# Sequential edits to a nanobody against a Bdellovibrionota PPC domain-containing protein

The target was the PPC domain-containing protein from Bdellovibrionota, and the binder was a nanobody. Residues are numbered sequentially along each chain as shown.

Target sequence: MMQVQKGEKGWSVRLDIDEPLFGSLEKIAFENNWKSGFIWGLGALKNCELGFYHLHQKTYDRKMFKDEAELLALTGNLAMLEGKPFFHLHAVLGGSDFKCFGGHLFMADVAVTCELFFSEQNIPASRVDNPIIGLKHLDFCGIK

Starting nanobody, the first baseline: EVQLVESGGGLVQAGGSLRLSCVASGIIVSKSYLAWYRQPPGNERDWVATIQGKVTIEADSVKGRFTVSRDNAKNTLYLQMNSLEPEDTATYYCWDYPNDIWGQGTLVTVSS

The predicted pose of the binder on its target:
């Protein structure tokens, strides 16, 4: 069972084996009224779907990595997407051969443990369409 | 290809109940990150509920009244809506986040 603790400088989070990364973080954000901020951490993940964005095609190459991997670095931010907390995450992962790989993180499950720190940013932030790049980018004009 | 098809909308009196369905193809609902959104007439879409694995989240405006669930054998996502209010009138959509795929929507009208 996950654990969440507010401290003086931000929030500490431990996610446990088999918990879905995105759903768990969004539940924590919703329950604790997180609207915007930064997140980082480490741990081990499995069932990682990674992406590489091709600007010309405005599409991602996506790849599923089912096996356990070390989560060497997770970085990202939180903003609101059409009324829902939404985490934009990138990850650096390590395989059992000690080679690194990474990209935009679409989905993952916790393989062993995932230990995260969240720093609240008390400004409104949302994700809105940017047709020039074909992605939803951060917007600071208001919360939807 | 991923497709989502909503159904179950209709006209209902305030205080009543409806169950919406979202039948999926091209994804496995039990392994997916799925959500319900709604768009009231003349307004922007609002998030309603999310399900992924054992995690469910309902927006504050519907908490305690709406429940998201799934039937893995039918590859179908559900939204059980109880104690409906006129403010719940909207077109309801299911959404698959990793692919950014939306269904066509199903209209729910709640009368006073």

The structures and the effects on binding described here are all computed, presumably reasonable guesses from structure prediction, and none was measured.

## Trial 1: p.Gln52Asp/p.Thr56Ile

Both edits lay in CDR2. In the baseline, Gln52 packed on the target's Pro20 and its side chain hydrogen-bonded to the backbone of the target's Gly23, while the backbone of Thr56 hydrogen-bonded to the target's Lys27. The case of the p.Gln52Asp/p.Thr56Ile variant was simple: it was predicted to bind the target better. Asp52 kept both of Gln52's contacts and also packed on Gly23, whereas Ile56 made no lasting contact. Trp47 of the binder lost its backbone pairing with the target's Glu82 and its packing on Gly83. The shorter, charged Asp52 may have suited this spot, but the edits were not separated. Both were carried into the new baseline.

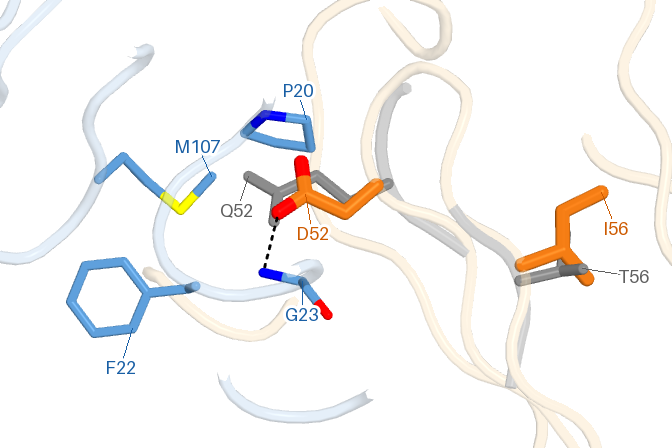
Close-up of p.Gln52Asp/p.Thr56Ile near the target's Pro20, Phe22, Gly23 and Met107, with the old side chains in gray, the new ones in orange and the target's residues in blue. Only one of the repeated predictions is pictured each time, with dashes for its possible hydrogen bonds; the text goes by what most predictions agree on, which may be fewer bonds.

## Trial 2: p.Tyr97Trp/p.Pro98Leu

These edits changed neighbouring CDR3 residues. Tyr97 packed on the target's Phe22 and Phe86; Pro98 packed on Met107 and hydrogen-bonded through its backbone to the target's Arg62. With p.Tyr97Trp/p.Pro98Leu introduced, the predicted affinity of the binder for the target fell by a wide margin. The complex could not be modelled with confidence, so no new contacts can be described. The bulk of tryptophan may have been hard to fit, though either edit could have been responsible. The baseline was unchanged.

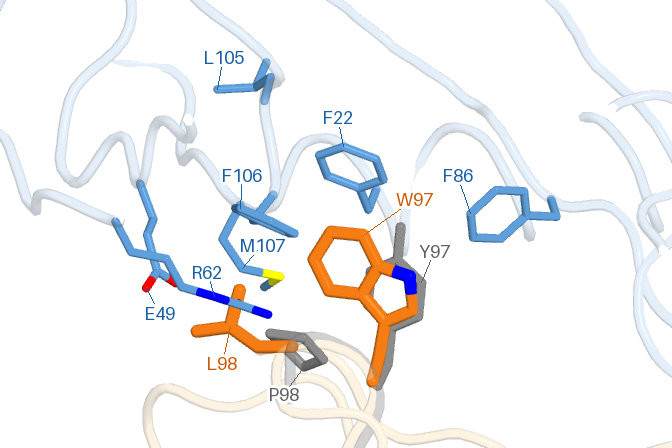
Close-up of p.Tyr97Trp/p.Pro98Leu, laid onto the earlier design's pose, near the target's Phe22, Glu49, Arg62, Phe86, Leu105, Phe106 and Met107.

## Trial 3: p.Ile56Leu/p.Pro98Ile

This trial paired a CDR2 edit with one in CDR3. Ile56 had no lasting contact with the target, while Pro98 packed on Met107 and held Arg62 through its backbone. With p.Ile56Leu/p.Pro98Ile in place, predicted binding fell steeply. Again the model settled on no reliable arrangement. Both edits exchanged one nonpolar side chain for another, so polarity offers no ready explanation, and the contacts supply none. The baseline stood.

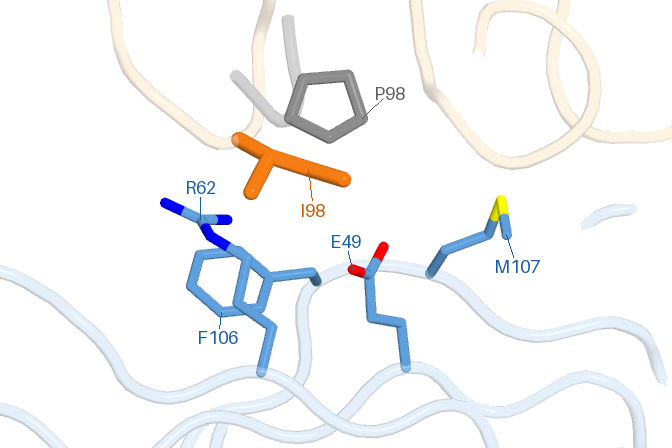
Close-up of p.Pro98Ile near the target's Glu49, Arg62, Phe106 and Met107.

## Trial 4: p.Pro98Leu

Here the CDR3 proline was replaced alone. Its contacts were the packing on the target's Met107 and the backbone hydrogen bond to Arg62. The p.Pro98Leu variant's affinity for the target was estimated to be far lower than that of the baseline. Leu98 kept the backbone bond and packed on the target's Glu49 and Phe106, but no longer on Met107. Elsewhere, the binder's Tyr37 lost its packing on Glu82. These losses may have contributed, although they do not clearly account for so large a drop. Pro98 was retained.

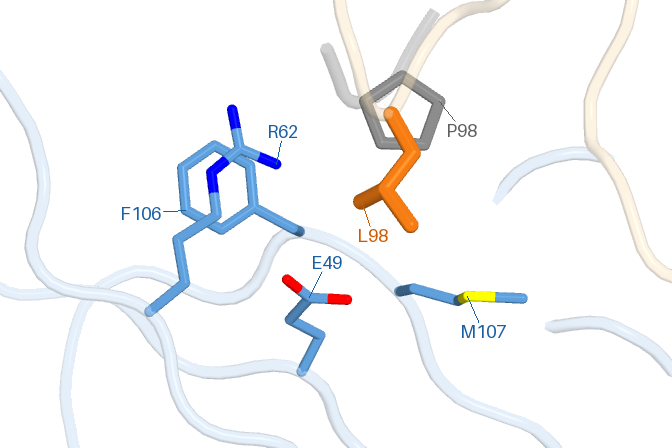
Close-up of p.Pro98Leu near the target's Glu49, Arg62, Phe106 and Met107.

## Trial 5: p.Ile57His/p.Tyr97Met

Ile57, in CDR2, packed on the target's Glu26, Lys27 and Phe30. Tyr97, in CDR3, packed on Phe22 and Phe86. Consider p.Ile57His/p.Tyr97Met, which was predicted to worsen binding severely. No trustworthy pose emerged, leaving the new contacts unknown. Histidine is more polar than isoleucine and may have been a poorer partner for Phe30, but the effect of methionine cannot be separated from it. Neither edit was kept.

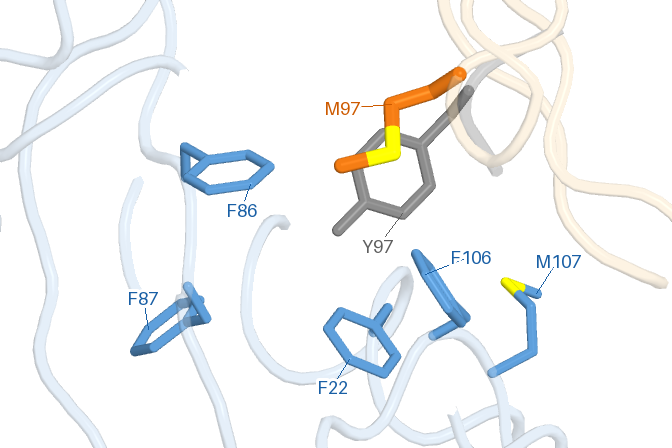
Close-up of p.Tyr97Met, laid onto the earlier design's pose, near the target's Phe22, Phe86, Phe87, Phe106 and Met107.

## Trial 6: p.Tyr33Arg

Tyr33, in CDR1, packed on the target's Phe22, Glu26 and Met107 and hydrogen-bonded to Glu26 and Lys84. The position of the p.Tyr33Arg variant was clear enough: it was predicted to bind the target worse. Arg33 still packed on Phe22 and formed a salt bridge with Glu26, but the contacts with Met107 and Lys84 disappeared. A likely reason is charge: arginine suits Glu26 but carries the same charge as Lys84. Tyr33 remained in the baseline.

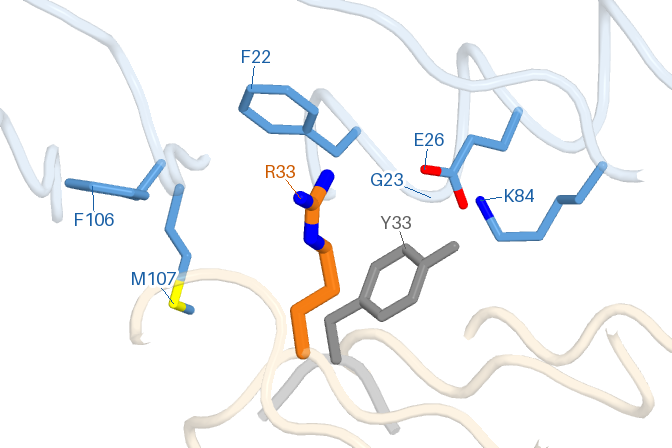
Close-up of p.Tyr33Arg near the target's Phe22, Gly23, Glu26, Lys84, Phe106 and Met107.

## Trial 7: p.Tyr97Lys

This single edit returned to CDR3, where Tyr97 packed on the target's Phe22 and Phe86. With p.Tyr97Lys introduced, the predicted affinity of the binder for the target rose by a large amount. Lys97 kept the packing on Phe22, gave up Phe86 and gained a side-chain hydrogen bond to the backbone of the target's Phe106. In the framework, Arg45 formed a salt bridge with Glu82, and Trp47 regained its backbone pairing with Glu82 and its packing on Gly83. Lysine probably suited the site because it combines a nonpolar stem with a polar, charged end. Lys97 joined the baseline.

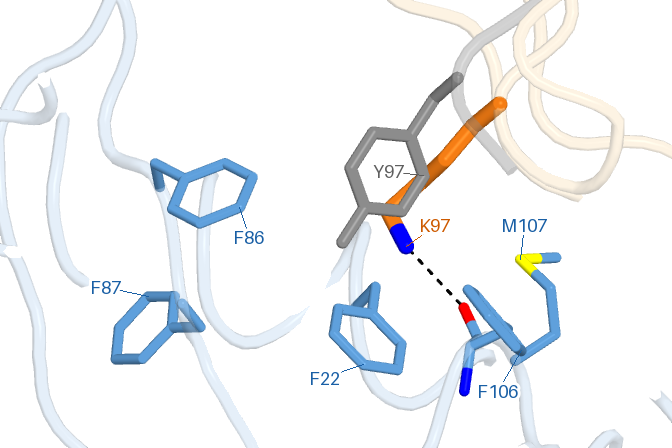
Close-up of p.Tyr97Lys near the target's Phe22, Phe86, Phe87, Phe106 and Met107.

## Trial 8: p.Asp52His/p.Glu58Tyr

Both edits fell in CDR2. Asp52 packed on the target's Pro20 and Gly23 and hydrogen-bonded to the backbone of Gly23, while Glu58 only grazed Phe30. With p.Asp52His/p.Glu58Tyr in place, predicted binding fell sharply. His52 preserved Asp52's contacts and added packing on Met107; Tyr58 still only grazed Phe30. The losses lay elsewhere: the salt bridge between Arg45 and Glu82, the packing of Trp47 on Gly83 and that of Lys97 on Phe22. Both edits removed a negative charge, which may have mattered, but their effects cannot be divided. The baseline was unaltered.

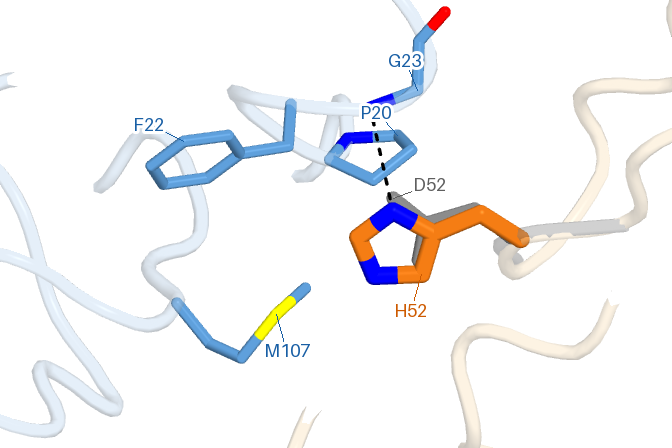
Close-up of p.Asp52His near the target's Pro20, Phe22, Gly23 and Met107.

## Trial 9: p.Pro98Ala

Pro98 was now tested beside Lys97, still packing on the target's Met107 and bonding through its backbone to Arg62. The p.Pro98Ala variant's affinity for the target was estimated to be close to that of the baseline. Ala98 kept the backbone bond but lost the packing on Met107, while Arg45 gained packing on Glu82. The small alanine was probably tolerated because the link to Arg62 did not depend on the side chain. Pro98 stayed in the baseline.

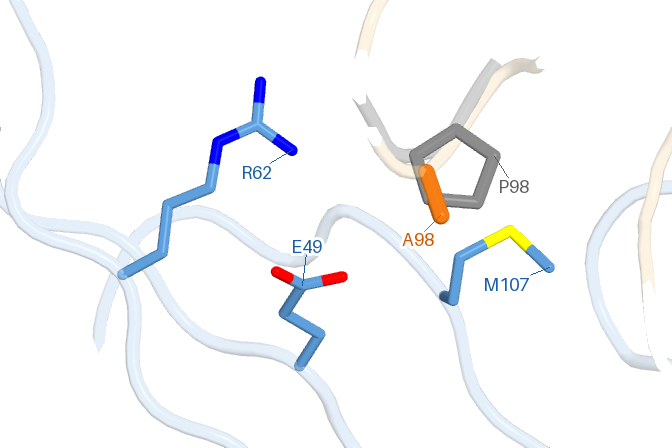
Close-up of p.Pro98Ala near the target's Glu49, Arg62 and Met107.

## Trial 10: p.Thr50Ala/p.Pro98Trp

Thr50, in CDR2, made only marginal contact with the target's Glu26 and Lys84; Pro98 retained its contacts with Met107 and Arg62. Consider p.Thr50Ala/p.Pro98Trp, which was predicted to worsen binding. Ala50 touched nothing consistently, whereas Trp98 packed on Phe22, Phe106 and Met107 and kept the backbone bond to Arg62. The backbone of Ile56 also gained a hydrogen bond to Lys27. Against this, Tyr33 lost its packing on Phe22 and Met107, and Lys97 lost its bond to the backbone of Phe106. Tryptophan's bulk may have displaced these neighbours, although Ala50 was also present. Neither edit was adopted.

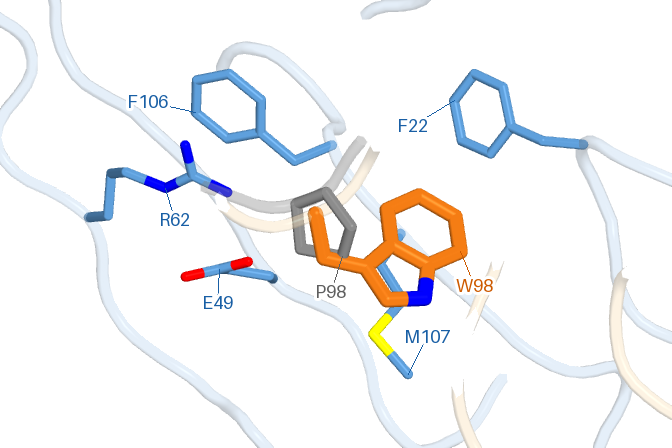
Close-up of p.Pro98Trp near the target's Phe22, Glu49, Arg62, Phe106 and Met107.

## Trial 11: p.Tyr33Arg/p.Asp52Ala

The CDR1 edit of trial 6 was now combined with one in CDR2. Tyr33 packed on the target's Phe22, Glu26 and Met107 and bonded to Glu26 and Lys84; Asp52 packed on Pro20 and Gly23 and bonded to the latter's backbone. The p.Tyr33Arg/p.Asp52Ala variant can be summarised briefly: it was predicted to bind the target much worse. The model gave no dependable placement. Alanine's side chain cannot form the hydrogen bond made by Asp52, a plausible part of the cost, but arginine had already been unfavourable alone in an earlier baseline. Tyr33 and Asp52 were both retained.

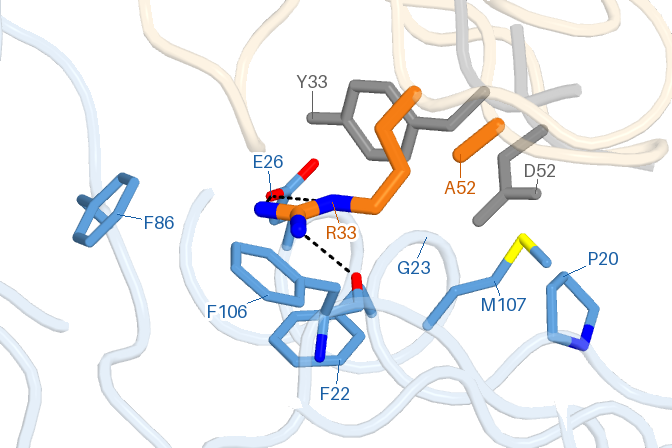
Close-up of p.Tyr33Arg/p.Asp52Ala near the target's Pro20, Phe22, Gly23, Glu26, Phe86, Phe106 and Met107.

## Trial 12: p.Ala59Thr/p.Pro98Leu

Ala59, in CDR2, lightly brushed the target's Phe30, and Pro98 again packed on Met107 and bonded to Arg62. With p.Ala59Thr/p.Pro98Leu introduced, the predicted affinity of the binder for the target rose. Thr59 made the same slight contact as alanine. Leu98 kept both of proline's contacts and added packing on Glu49. In trial 4, beside Tyr97, the same leucine had lost Met107 and fared far worse, so its surroundings may decide whether its nonpolar bulk is useful. The share owed to Thr59 is unknown. Both edits entered the new baseline.

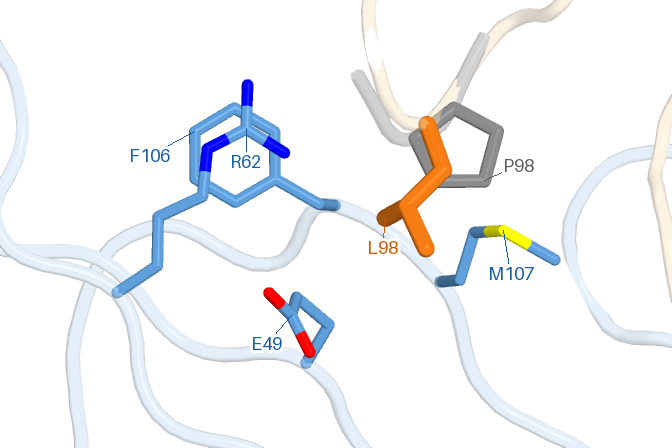
Close-up of p.Pro98Leu near the target's Glu49, Arg62, Phe106 and Met107.

## Trial 13: p.Ser30Arg/p.Leu98Gln

Ser30, in CDR1, had no lasting contact with the target; Leu98 packed on Glu49 and Met107 and bonded through its backbone to Arg62. With p.Ser30Arg/p.Leu98Gln in place, predicted binding stayed level. Arg30 also made no steady contact. Gln98 preserved all of leucine's contacts and added a hydrogen bond to Glu49. That polar gain may have offset the loss of a more nonpolar side chain. The baseline kept Ser30 and Leu98.

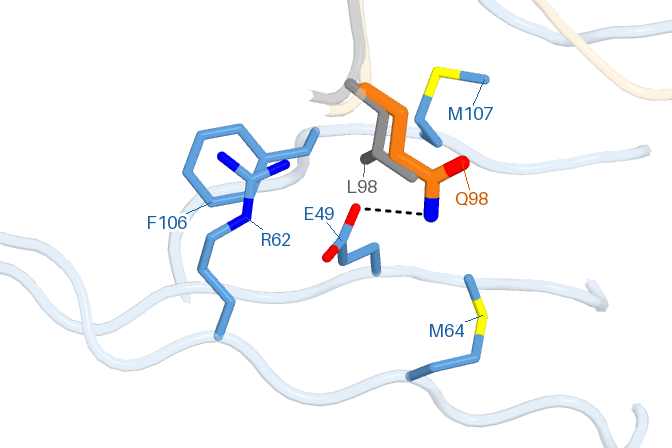
Close-up of p.Leu98Gln near the target's Glu49, Arg62, Met64, Phe106 and Met107.

## Trial 14: p.Tyr33Leu/p.Leu98Ile

In the current baseline, Tyr33 packed on the target's Phe22 and Glu26 and bonded to Glu26 and Lys84. Leu98 packed on Glu49 and Met107 and bonded to Arg62. The p.Tyr33Leu/p.Leu98Ile variant's affinity for the target was estimated to be far lower than that of the baseline. Leu33 barely reached Phe22 and Glu26, and Ile98 lost Glu49 alone. Trp47 released Gly83, while Lys97 exchanged its contacts with Phe22 and Phe106 for packing on Phe86. Leucine lacks tyrosine's aromatic ring and hydroxyl group, a probable part of the cost, though the edits were tested together. Neither was kept.

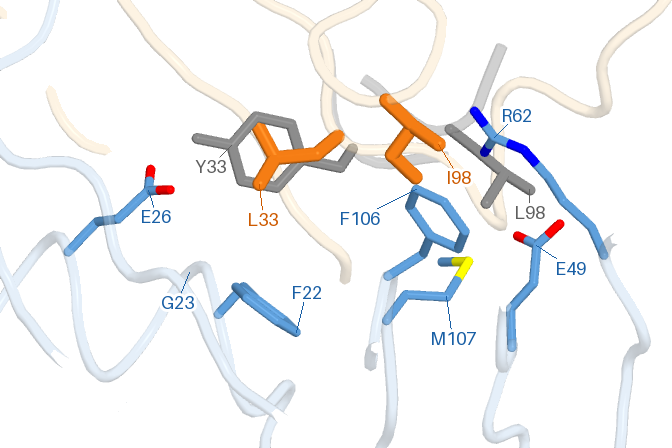
Close-up of p.Tyr33Leu/p.Leu98Ile near the target's Phe22, Gly23, Glu26, Glu49, Arg62, Phe106 and Met107.

## Trial 15: p.Val55Ala

Val55, in CDR2, packed on the target's Pro20, Gly23 and Lys27. Consider p.Val55Ala, which was predicted to worsen binding greatly. No confident arrangement was obtained, so the contacts of Ala55 are unknown. Alanine is nonpolar like valine but smaller, and probably filled the site less well. As the only edit, it could be held responsible for the predicted drop. Val55 was retained.

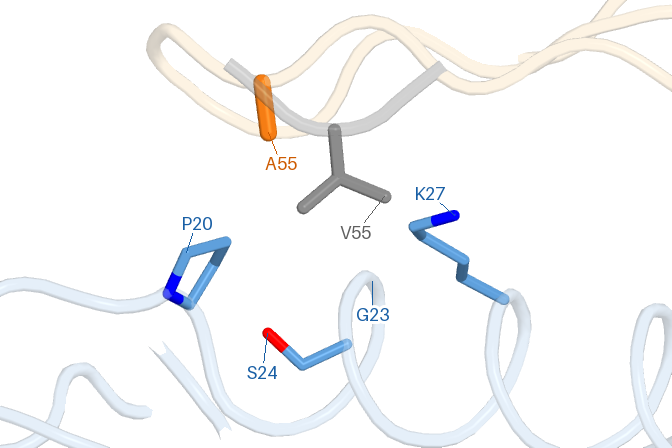
Close-up of p.Val55Ala near the target's Pro20, Gly23, Ser24 and Lys27.

## Trial 16: p.Asp52Trp/p.Lys97Asn

Asp52 packed on the target's Pro20 and Gly23 and bonded to the backbone of Gly23. Lys97 packed on Phe22 and bonded to the backbone of Phe106. The finding for the p.Asp52Trp/p.Lys97Asn variant was plain: it was predicted to bind the target far less well. Its pose was too uncertain to interpret. Tryptophan is much larger than aspartate, and asparagine is shorter than lysine and uncharged; either mismatch could have contributed. The baseline was left as it was.

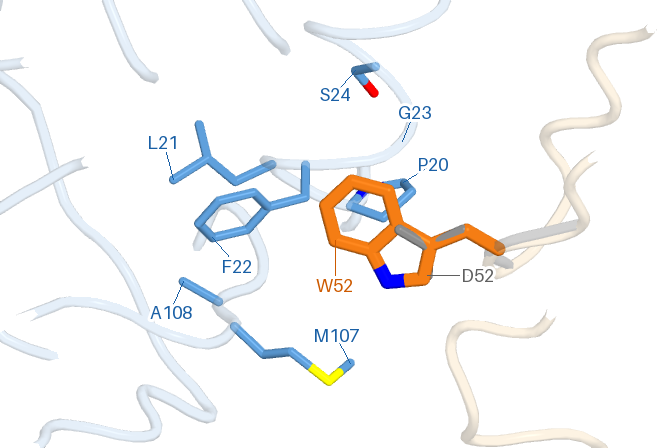
Close-up of p.Asp52Trp, laid onto the earlier design's pose, near the target's Pro20, Leu21, Phe22, Gly23, Ser24, Met107 and Ala108.

## Trial 17: p.Asp52Asn/p.Thr59Ala

Asp52 held the same contacts with Pro20 and Gly23, and Thr59 grazed the target's Phe30. With p.Asp52Asn/p.Thr59Ala introduced, the predicted affinity of the binder for the target fell heavily. No reliable contacts could be assigned. Asparagine is close to aspartate in size but uncharged, so the lost charge may have mattered. Still, Thr59 had changed as well, and the cause remains open. Asp52 and Thr59 were kept.

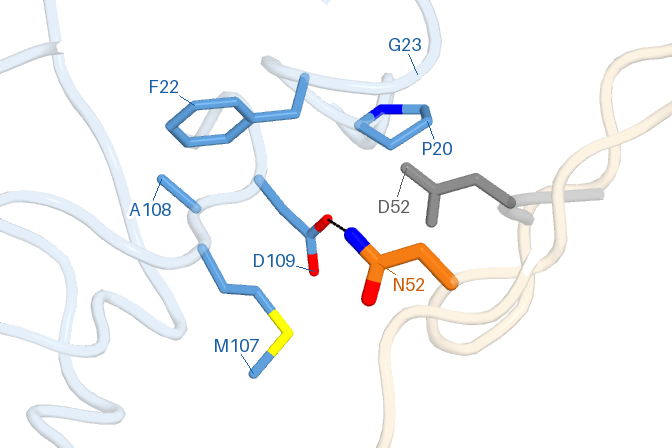
Close-up of p.Asp52Asn near the target's Pro20, Phe22, Gly23, Met107, Ala108 and Asp109.

## Trial 18: p.Tyr33His/p.Thr50Leu

Tyr33 packed on the target's Phe22 and Glu26 and bonded to Glu26 and Lys84, while Thr50 lightly touched Glu26 and Lys84. With p.Tyr33His/p.Thr50Leu in place, predicted binding fell strongly. His33 kept Phe22 and the bond to Glu26 but lost Lys84; Leu50 packed on Lys84. Lys97 gained a salt bridge with Glu26 but left Phe22, and Tyr37 and Trp47 each lost a contact with Glu82. Nonpolar Leu50 may have suited charged Lys84 poorly, though the two edits cannot be disentangled. Neither was carried forward.

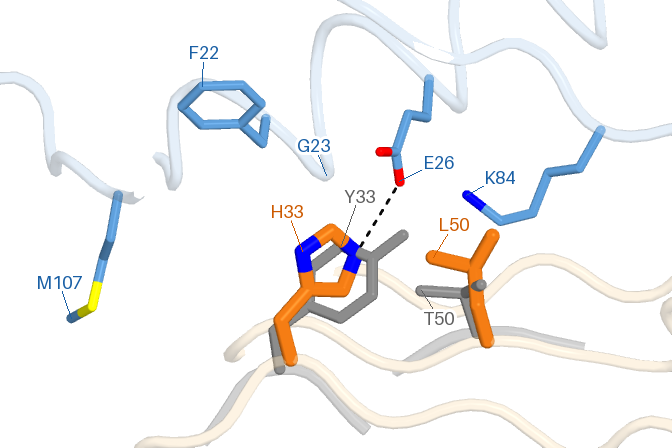
Close-up of p.Tyr33His/p.Thr50Leu near the target's Phe22, Gly23, Glu26, Lys84 and Met107.

## The final design

The best design overall was the baseline set in trial 12, which carried p.Gln52Asp/p.Thr56Ile/p.Ala59Thr/p.Tyr97Lys/p.Pro98Leu relative to the start. It was predicted to bind far better than the starting nanobody.

Final nanobody: EVQLVESGGGLVQAGGSLRLSCVASGIIVSKSYLAWYRQPPGNERDWVATIDGKVIIETDSVKGRFTVSRDNAKNTLYLQMNSLEPEDTATYYCWDKLNDIWGQGTLVTVSS

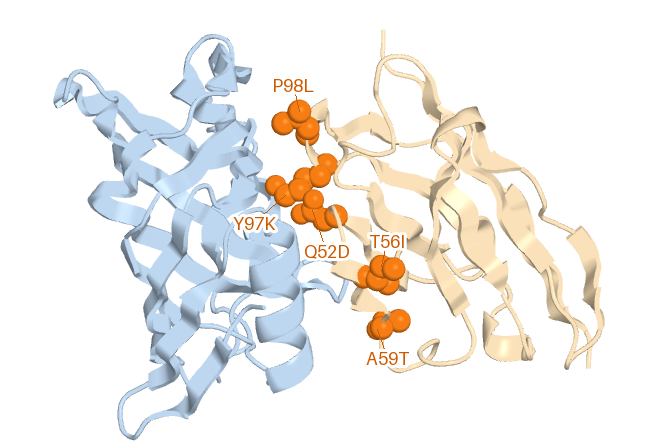
The whole final complex, with the target in pale blue, the binder in pale orange and the side chains that differ from the start as orange spheres.

## What this target wants from a binder

The predictions favored a binder that covers the target's nonpolar residues, chiefly Phe22, Phe30, Pro20 and Met107, while answering the charged and polar groups between them. At position 33, tyrosine served both needs at Phe22, Glu26 and Lys84. Arginine was worse alone, and arginine, leucine and histidine all failed in pairs.

In CDR2, position 55 needed valine's nonpolar bulk against Pro20, Gly23 and Lys27; trimming it to alanine was costly. Aspartate was the favored residue at position 52, beside Gly23, but every edit there was paired, so the penalties for histidine, alanine, tryptophan and asparagine remain uncertain. Ile57 covered Glu26, Lys27 and Phe30, and its replacement by histidine was also tested only in a pair.

In CDR3, lysine at position 97 had the clearest support, joining Phe22 to the backbone of Phe106. Tryptophan, methionine and asparagine fared badly there, though always with a second edit. Position 98 was more forgiving once Lys97 was present: alanine matched proline, and glutamine, tested with Arg30, matched leucine. Leucine was favorable only in that later setting and alongside Thr59. Tryptophan and isoleucine are best avoided there, with the caution that both were tested only in pairs.

The framework residues Arg45 and Trp47 were never edited, but their modelled contacts with Glu82, Gly83 and Lys84 make them sensible to preserve. More broadly, a new contact did not guarantee a gain when established ones were lost elsewhere.